Engineer: The target is human ENPP4: LPPKLLLVSFDGFRADYLKNYEFPHLQNFIKEGVLVEHVKNVFITKTFPNHYSIVTGLYEESHGIVANSMYDAVTKKHFSDSNDKDPFWWNEAVPIWVTNQLQENRSSAAAMWPGTDVPIHDTISSYFMNYNSSVSFEERLNNITMWLNNSNPPVTFATLYWEEPDASGHKYGPEDKENMSRVLKKIDDLIGDLVQRLKMLGLWENLNVIITSDHGMTQCSQDRLINLDSCIDHSYYTLIDLSPVAAILPKINRTEVYNKLKNCSPHMNVYLKEDIPNRFYYQHNDRIQPIILVADEGWTIVLNESSQKLGDHGYDNSLPSMHPFLAAHGPAFHKGYKHSTINIVDIYPMMCHILGLKPHPNNGTFGHTKCLLVDQWCI

The starting nanobody, numbered sequentially, is: EVQLVESGGGVVQPGRSLRLSCAASGFTFDDYAMHWVRQAPGKGLEWIGNIYHSGSTFYNPSLKSLVTISRDDSTNTLYLQMNSLRAEDTAIYYCARGYTVYFRSGDYQTKFDYWGKGTLVTVSS

The two are predicted to dock like this:
């Protein structure tokens, strides 16, 4: 039988939610599989970049999805959630579903994973859903399981994306225990439904399942705002992205714009592109703007002084609050094994190994994840 | 049936303070964000601010120093405290129930599904 893999993301699932809330279904999943308690994601810690890093094994500068909002000065193209379909943005890398789709006697399927409704290198999964946040988890799961069970050539790699707990994390903030407990209980029920559905369809024993996320969430406050308009006139720059990492395209001399911004707030770091810390691996792409502003954790960069987010993400990827987890179950994985930390880019070469795919050049390290796998010597 | 009823409006002299109330019924008040919006004569709607069930408040930056929004979940009542009133604050003041949709991009959009009839505040000497 060809190996099969389902990759599931619950957006914004902070790693320490596992310790601070009850997840009977997820804990049963982990008990019979593996857990990585802490996944160090890529900077910036935003949804589109990190989902693409999972499936390419590349840092953002290398795969070209460097933020949720981007601008290319040569082509004059703009990328956003509502304007993400141009293959131009995605073609700087080859995601695993493209590599899998191109194998003889295999296909790929996707339920809402970022980028899966775009033809990348002229290739799109045989089965996919156009993104629509109104489609229920149950419908996404029904499509994925139907495609895994009834396709010719067989679907061997599938993705499933869900918007929670990210949306609720923005709405309530991670410190709102009452509301986050209700939200996270609902997510655990969805995980239970997923496992039960796979068992009922006879898929569970021969399917590898990875449950992970792209980033965490930190608490924001009206007391922690950085008002950009107080420091610099709008006429001096074009704003490509705002918070917590602002992307600034100067309209005048770059040094003059930098000097106006550098003392704006003690709670914000201002970087010329060449001065961005090397540990971010966030410098060598034309889509990264000449000046970026990085707010301290829990601080929000605003124009005219309003933000209705009580939680946010996108901050420094060294912050534990920005890190998700990874859990996995299936014939490729050990049972009852816990691992402390991997890098999010390490997931890609592991998935390629499970599927028997030759990975493209990437930033992941297979050795970091080999102890999760039954077919590897872990010493 | 959802109902929102504003009260406390009237004629007030410049420089004075005024507290508006909004009585809510027909829904679980403490599950919703509540908003204040005003409309000056001949002008469009101007959002004043909101308050979430958690007590967190957000304000229109141009009004932030002049207003305070609070709520009492035990009485299902929303309040707007306005200070140092000016003639330009003359408006109909509306209470609104809202909800905010948060997108995967981190953007959000606030929608209002129920409004009160409004209460008139006239600031004149």
């Amino acid at each position: 039988l060809p190996p099969k893999l389902l990759l599931v993301s619950f957006d914004g699932f902070r790693a320490d939610y596992l310790k601070n809330y009850e997840f009977p279904h997820l804990q049963n999943f982990i008990k019979e599989g593996v857990l990585v308690e802490h996944v160090k994601n890529v900077f910036i810690t935003k949804t589109f970049p990190n989902h693409y890093s999972i499936v390419t094994g590349l840092y953002e500068e290398s795969h070209g999805i460097v933020a949720n909002s981007m601008y290319d000065a040569v082509t004059k193209k703009h990328f956003s959630d509502s304007n993400d379909k141009d293959p131009f943005w995605w073609n700087e890398a080859v995601p695993i579903w493209v590599t899998n789709q191109l194998q003889e006697n295999r296909s790929s399927a996707a339920a809402m994973w970022p980028g899966t409704d775009v033809p990348i290198h002229d290739t799109i999964s045989s089965y996919f859903m156009n993104y629509n946040s109104s489609v229920s988890f149950e419908e996404r799961l029904n499509n994925i399981t139907m495609w895994l069970n009834n396709s010719n050539p067989p679907v061997t790699f599938a993705t499933l994306y869900w918007e929670e707990p990210d949306a609720s994390g923005h709405k309530y903030g991670p410190e709102d225990k009452e509301n986050m407990s209700r939200v996270l209980k609902k997510i655990d029920d969805l995980i239970g439904d997923l496992v039960q559905r796979l068992k009922m369809l006879g898929l569970w024993e021969n399917l590898n399942v990875i449950i992970t996320s792209d980033h965490g969430m930190t608490q924001c406050s009206q007391d922690r705002l950085i008002n950009l308009d107080s420091c610099i006139d709008h006429s001096y720059y074009t704003l490509i992205d705002l918070s917590p990492v602002a992307a600034i395209l100067p309209k005048i001399n770059r040094t003059e714009v930098y000097n106006k911004l550098k003392n704006c707030s003690p709670h914000m770091n201002v970087y010329l592109k060449e001065d961005i810390p090397n540990r971010f691996y966030y410098q060598h792409n034309d889509r990264i703007q000449p000046i970026i502003l990085v707010a301290d954790e829990g601080w929000t960069i605003v124009l005219n002084e309003s933000s209705q987010k009580l939680g946010d993400h996108g901050y420094d990827n060294s912050l534990p609050s920005m890190h998700p987890f990874l859990a996995a179950h299936g014939p490729a994985f050990h049972k009852g094994y816990k691992h402390s930390t991997i890098n999010i880019v390490d997931i890609y070469p592991m998935m390629c190994h499970i599927l028997g795919l030759k990975p493209h050049p990437n930033n992941g390290t297979f050795g970091h994840t080999k102890c999760l796998l039954v077919d590897q010597w872990c010493i | 049936e959802v109902q929102l009823v504003e009260s406390g409006g009237g004629v007030v002299q410049p420089g004075r303070s005024l507290r508006l109330s909004c009585a809510a019924s027909g829904f679980t008040f403490d599950d919703y964000a509540m908003h204040w919006v005003r409309q000056a004569p001949g002008k469009g709607l101007e959002w004043i601010g909101n308050i979430y069930h958690s007590g967190s408040t957000f304000y229109n930056p141009s009004l932030k120093s002049l207003v305070t929004i609070s709520r009492d979940d035990s009485t299902n009542t929303l309040y707007l405290q306005m200070n140092s009133l000016r003639a330009e604050d003359t408006a109909i003041y509306y209470c609104a129930r809202g909800y905010t949709v948060y997108f995967r991009s981190g953007d959000y959009q606030t929608k209002f599904d129920y409004w009160g009839k409004g209460t008139l505040v006239t600031v004149s000497s």

Analyst: All structures and binding changes here are computed predictions, unconfirmed by measurement.

Engineer: The first trial is F103L in the binder's CDR3, where no contacts can be assigned because the starting design has no reliable placement. Would dropping it mean missing a better binder?

Analyst: No, it is predicted to fare just as poorly, and its placement is equally uncertain.

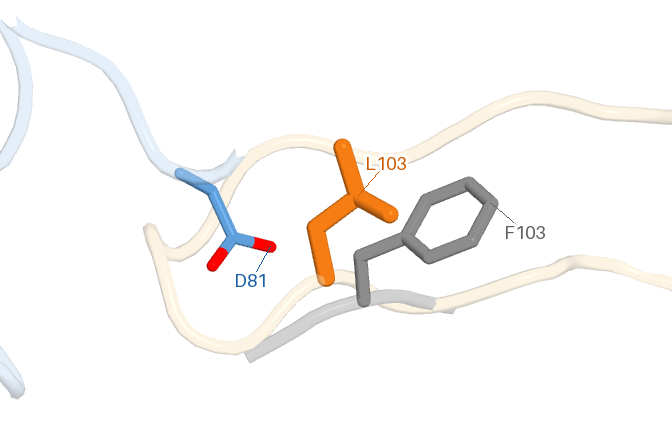
F103L near target D81, with the old side chain gray, the new one orange and target residues blue. These views use one predicted model apiece and draw its polar contacts as dashes; a bond that most other predictions lack is treated as absent in the text.

Engineer: Does T57K in CDR2 compromise binding relative to the start?

Analyst: No, the prediction is equally poor, again without a dependable binding mode.

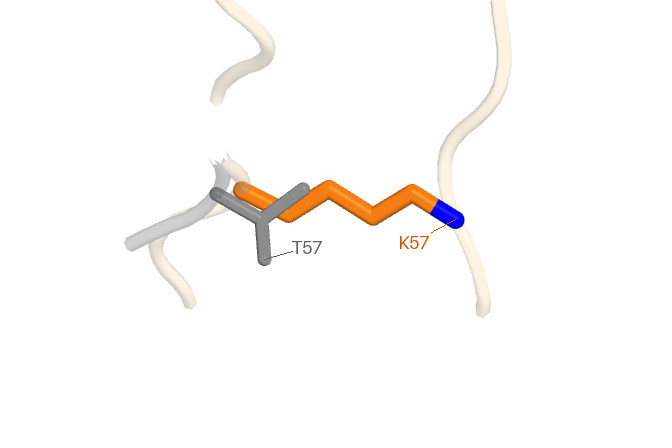
T57K, with no target residue close enough to draw.

Engineer: Good or bad for binding: R104Y with T110H in CDR3?

Analyst: Neither, by prediction. The nanobody still finds no convincing position.

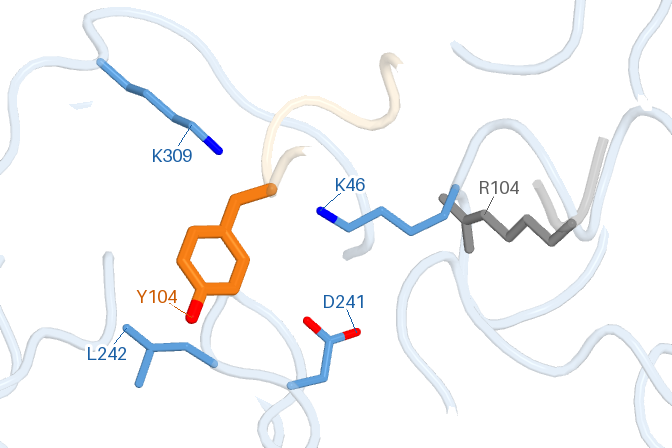
R104Y near target K46, D241, L242 and K309, with the old binder overlaid on the new pose.

Engineer: Is S56M in CDR2, with Y102W and G106W in CDR3, likely to hurt the interaction?

Analyst: No, it is expected to stay just as poor. The added bulk brings no clear placement, so the start remains our template.

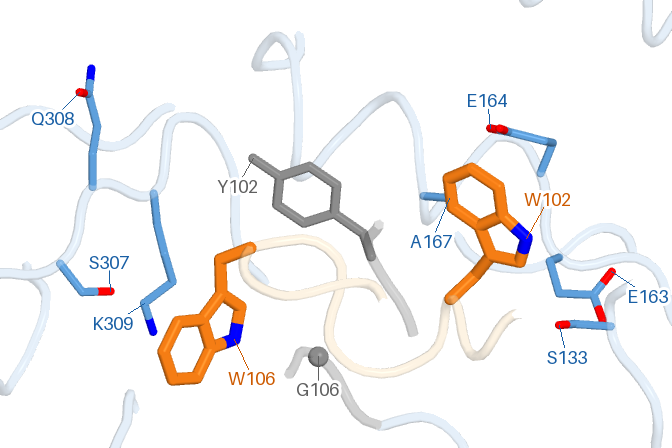
Y102W and G106W near target residues including E163, E164, A167 and K309.

Engineer: With H53E in CDR2, plus D107E and Q109K in CDR3, does it bind more tightly than the template?

Analyst: Yes, predicted binding improves, and this becomes the template. Binder E53 forms a salt bridge with target K171 and a hydrogen bond to Y172, while binder E107 and K109 make no lasting contact. Pairing an acid with that lysine plausibly anchors CDR2, though the three mutations aren't tested separately.

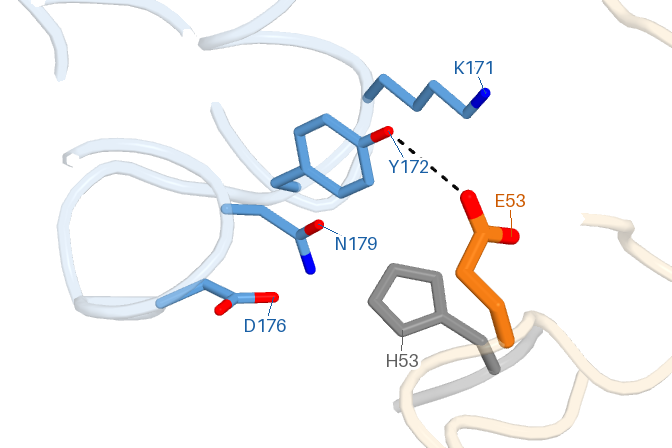
H53E near target K171, Y172, D176 and N179.

Engineer: Next come A33T in CDR1, and Y102W and S105T in CDR3. Binder A33 has no stable contact. Y102 lies against target A167, H170, K171 and K309 and hydrogen-bonds to Q308's backbone. Binder S105 touches target D81 and bonds to N68 through its own backbone. Would skipping this set cost me a better binder?

Analyst: No, predicted binding is about the same, so the template stays. W102 keeps the packing without the hydrogen bond, T105 adds contact with target F48, and binder E53 loses its bond to target Y172. Gains and losses may cancel.

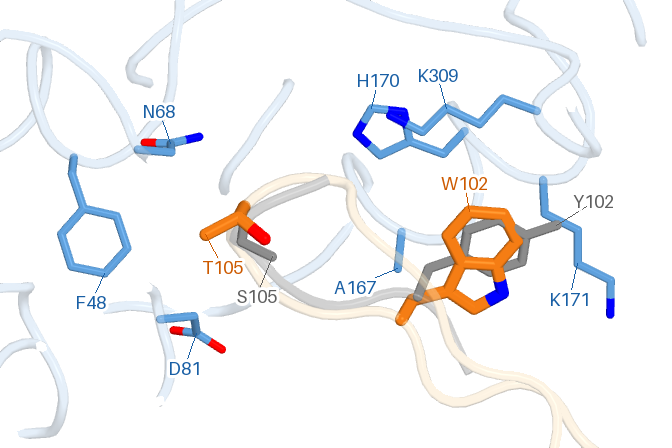
Y102W and S105T near target residues including F48, N68, H170 and K171.

Engineer: In CDR3, Y108 rests against target Q308 and K309 and hydrogen-bonds to Q308's backbone, while binder K109 has no regular partner. Does Y108W with K109Q compromise binding?

Analyst: Yes, predicted binding weakens, and we keep the template. The placement becomes unreliable. Tryptophan lacks the hydroxyl and may be too large here, but its effect isn't isolated.

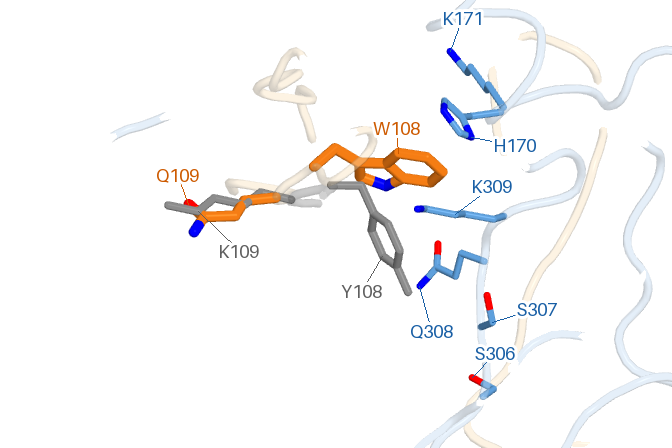
Y108W and K109Q near target H170, K171 and S306 through K309.

Engineer: Good or bad: T57K, V101Y and Y102W? T57 grazes target Q222, V101 in CDR3 has no lasting contact, and Y102 sits against the target helix bearing A167, H170 and K171.

Analyst: Good, by prediction, and all three carry forward. K57 still only grazes Q222, and Y101 finds no partner. W102 covers the same helix and target K309, while binder S105 gains a backbone hydrogen bond to target D81. The broader ring may help, but Y102W also appears in sets that bring no gain, so it can't take sole credit.

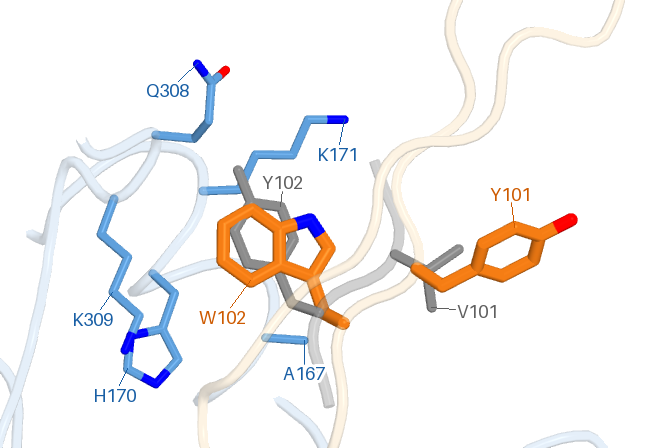
Y102W and V101Y near target A167, H170, K171, Q308 and K309.

Engineer: In CDR2, N50 hydrogen-bonds to target Q308, and F58 covers target Q222, S307, Q308 and L310. Binder S105 bonds through its backbone to target N68 and D81. Are N50H, F58T and S105H likely to hurt?

Analyst: Yes, predicted binding is far worse, so they are discarded. No trustworthy placement remains. Removing a broad aromatic contact while crowding two small polar sites could explain it.

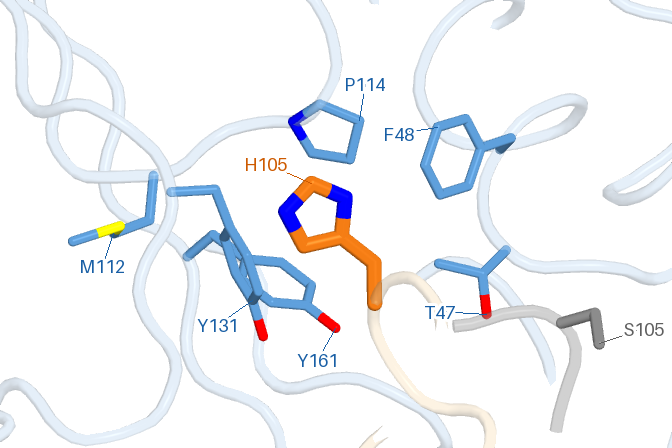
S105H near target residues including T47, F48 and Y131, with the old binder overlaid on the new pose.

Engineer: Binder E53 pairs with target K171, and F58 covers the patch around target L310. Binder R104 forms salt bridges with target D81 and D84 and leans on F48 and Y131. Does combining E53Q, F58Y and R104Y tighten binding?

Analyst: No, it is predicted to be far weaker, and the template stands. The binding mode becomes uncertain, plausibly because both charged anchors are neutralized. F58Y's share is unknown.

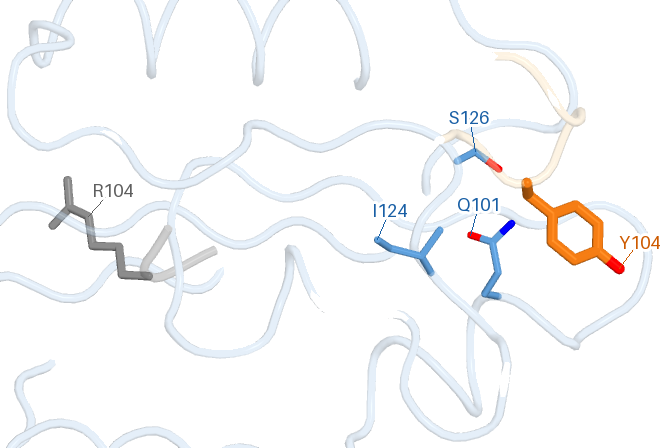
R104Y near target Q101, I124 and S126, with the old binder overlaid on the new pose.

Engineer: In CDR3, Y99 and K109 lack stable contacts, and F103 only brushes target D81 and D166. Would dropping the combination Y99E, F103L and K109Q mean missing a better binder?

Analyst: Yes, keep it as the template; it is predicted to bind better. E99 and Q109 show no steady contact in this model, and L103 brushes the same residues. Binder R104 gains a hydrogen bond to target D81's backbone, but the contacts don't clearly explain the improvement.

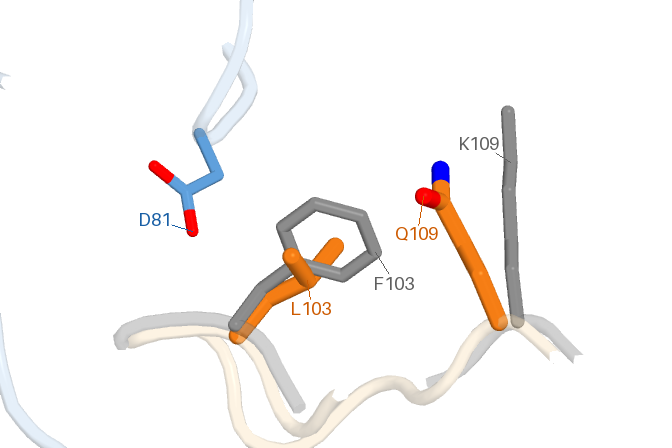
F103L and K109Q, shown with target D81.

Engineer: Binder W102 covers the target helix, R104 pairs with target D81 and D84, and G106's backbone bonds to target K309. Do W102Y, R104M and G106E compromise binding?

Analyst: Yes, severely in the prediction, so none is kept. The nanobody can no longer be placed reliably. Tyrosine is tolerated at 102 in an earlier template, so likelier causes are methionine's inability to form salt bridges and the loss of glycine's flexibility.

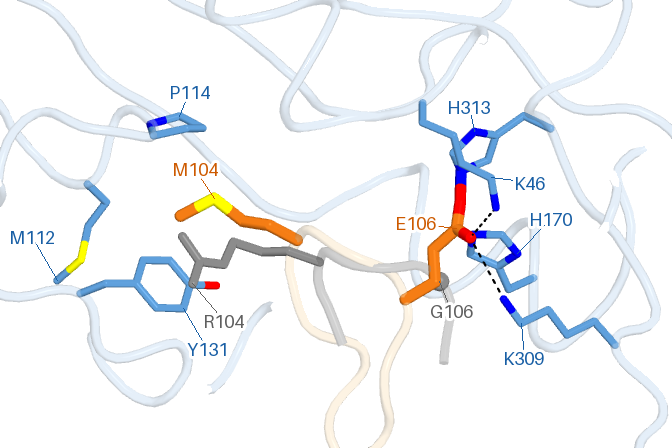
R104M and G106E near target residues including K46, Y131, H170 and K309.

Engineer: Good or bad: A33T in CDR1 with Y101V, T110I and K111E in CDR3? None of the old residues consistently touches the target.

Analyst: Good, though the predicted gain is slight, and this becomes the template. T33 skims target K171 and I110 skims target Q308, while V101 and E111 have no regular partners. Binder W47 now meets Q308, and binder Y52 shifts its hydrogen bond to that residue's backbone. These small adjustments may improve the fit.

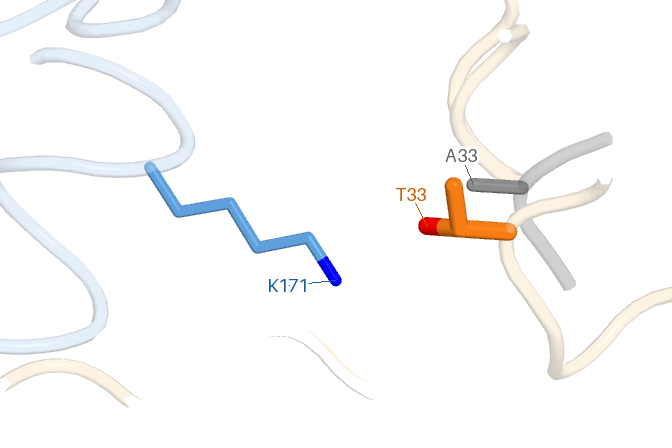
A33T near target K171.

Engineer: Y52 in CDR2 lies along target K171 as well as bonding to Q308's backbone. Is Y52D likely to hurt?

Analyst: Yes, predicted binding falls sharply, so Y52 stays. D52 hardly reaches target K171 and Y172. Binder E53 loses its bonds to both, and binder N50 loses its bond to target Q308. A new salt bridge from binder E107 to target K309 doesn't compensate. The ring probably braces CDR2, and a second acid beside E53 may add repulsion.

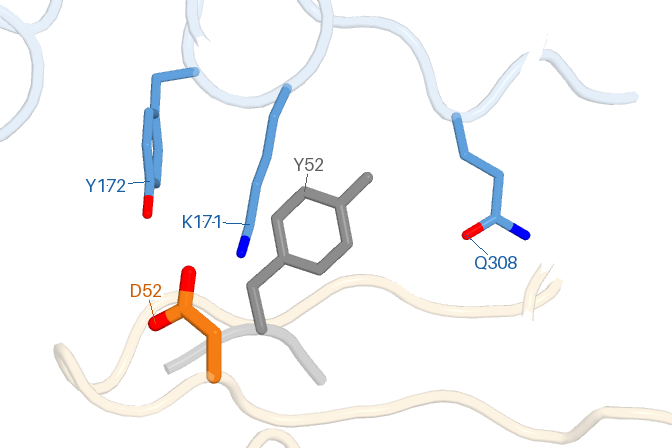
Y52D near target K171, Y172 and Q308.

Engineer: S54 in CDR2 touches target Y172, and binder S105 contacts target N68 and D81. Does S54T with S105T bind more tightly than the template?

Analyst: Yes, the prediction improves, and both carry forward. T54 stays against Y172. T105 adds target F48 and keeps its backbone bond to N68, although it and binder R104 lose backbone-mediated bonds with D81. The added methyl groups may fill small gaps, but S105T also belongs to an earlier neutral set, so the credit stays with the pair.

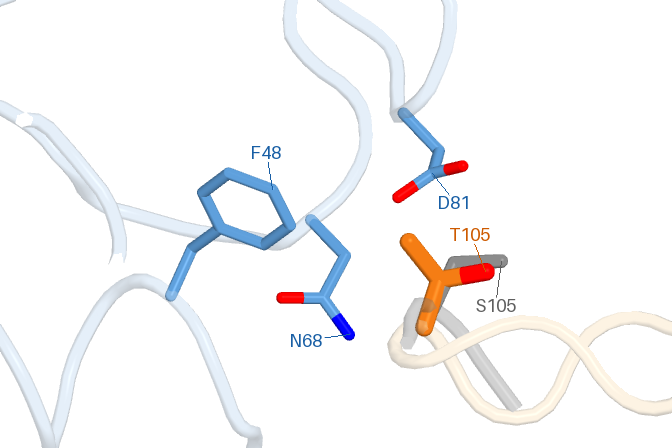
S105T near target F48, N68 and D81.

Engineer: Binder Y108 still lies against target Q308 and K309, bonding to Q308's backbone. Would leaving out Y108Q mean missing a better binder?

Analyst: No, drop it; predicted binding declines. Q108 touches only Q308, without the hydrogen bond, and binder G106 loses its bond to target K309. Since the tryptophan-containing variant also suffers, this site seems to suit tyrosine's combination of ring and hydroxyl.

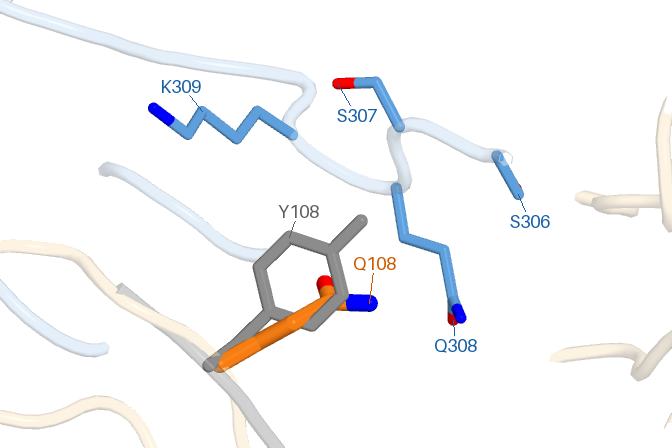
Y108Q near target S306, S307, Q308 and K309.

Engineer: Which design is best overall?

Analyst: The template that gains S54T and S105T. It also carries A33T, H53E, T57K, Y99E, Y102W, F103L, D107E, T110I and K111E. It is predicted to bind far better than the start, with moderate confidence in the interface.

Its sequence is: EVQLVESGGGVVQPGRSLRLSCAASGFTFDDYTMHWVRQAPGKGLEWIGNIYETGSKFYNPSLKSLVTISRDDSTNTLYLQMNSLRAEDTAIYYCARGETVWLRTGEYQIEFDYWGKGTLVTVSS

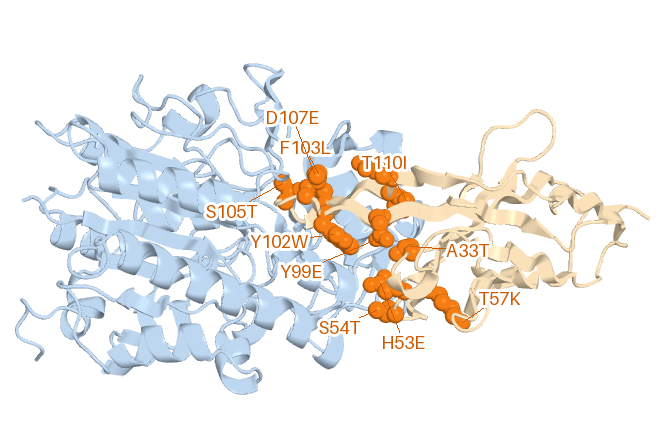
The final complex, with the target pale blue, the binder pale orange and side chains that differ from the start as orange spheres.

Engineer: What does this target want from a binder?

Analyst: The predictions favor two charged anchors: an acid at binder 53 for target K171, joined by binder E99 in the final model, and arginine at binder 104 for target D81 and D84.

Around these, they favor aromatic binder residues: Y52 against target K171, W102 on the helix bearing it, and F58 and Y108 along the target's Q308 loop. Compact residues complete the fit, with N50 and T100 bonding to target Q308, G106 bonding to target K309, and threonines at 54 and 105 meeting target Y172 and F48, respectively.

The clearest things to avoid are Y52D and Y108Q, each predicted to weaken binding alone. Neutralizing the anchors, shrinking F58 or putting large side chains at 50, 105 or 106 also looks unfavorable, though that evidence comes only from combined mutations.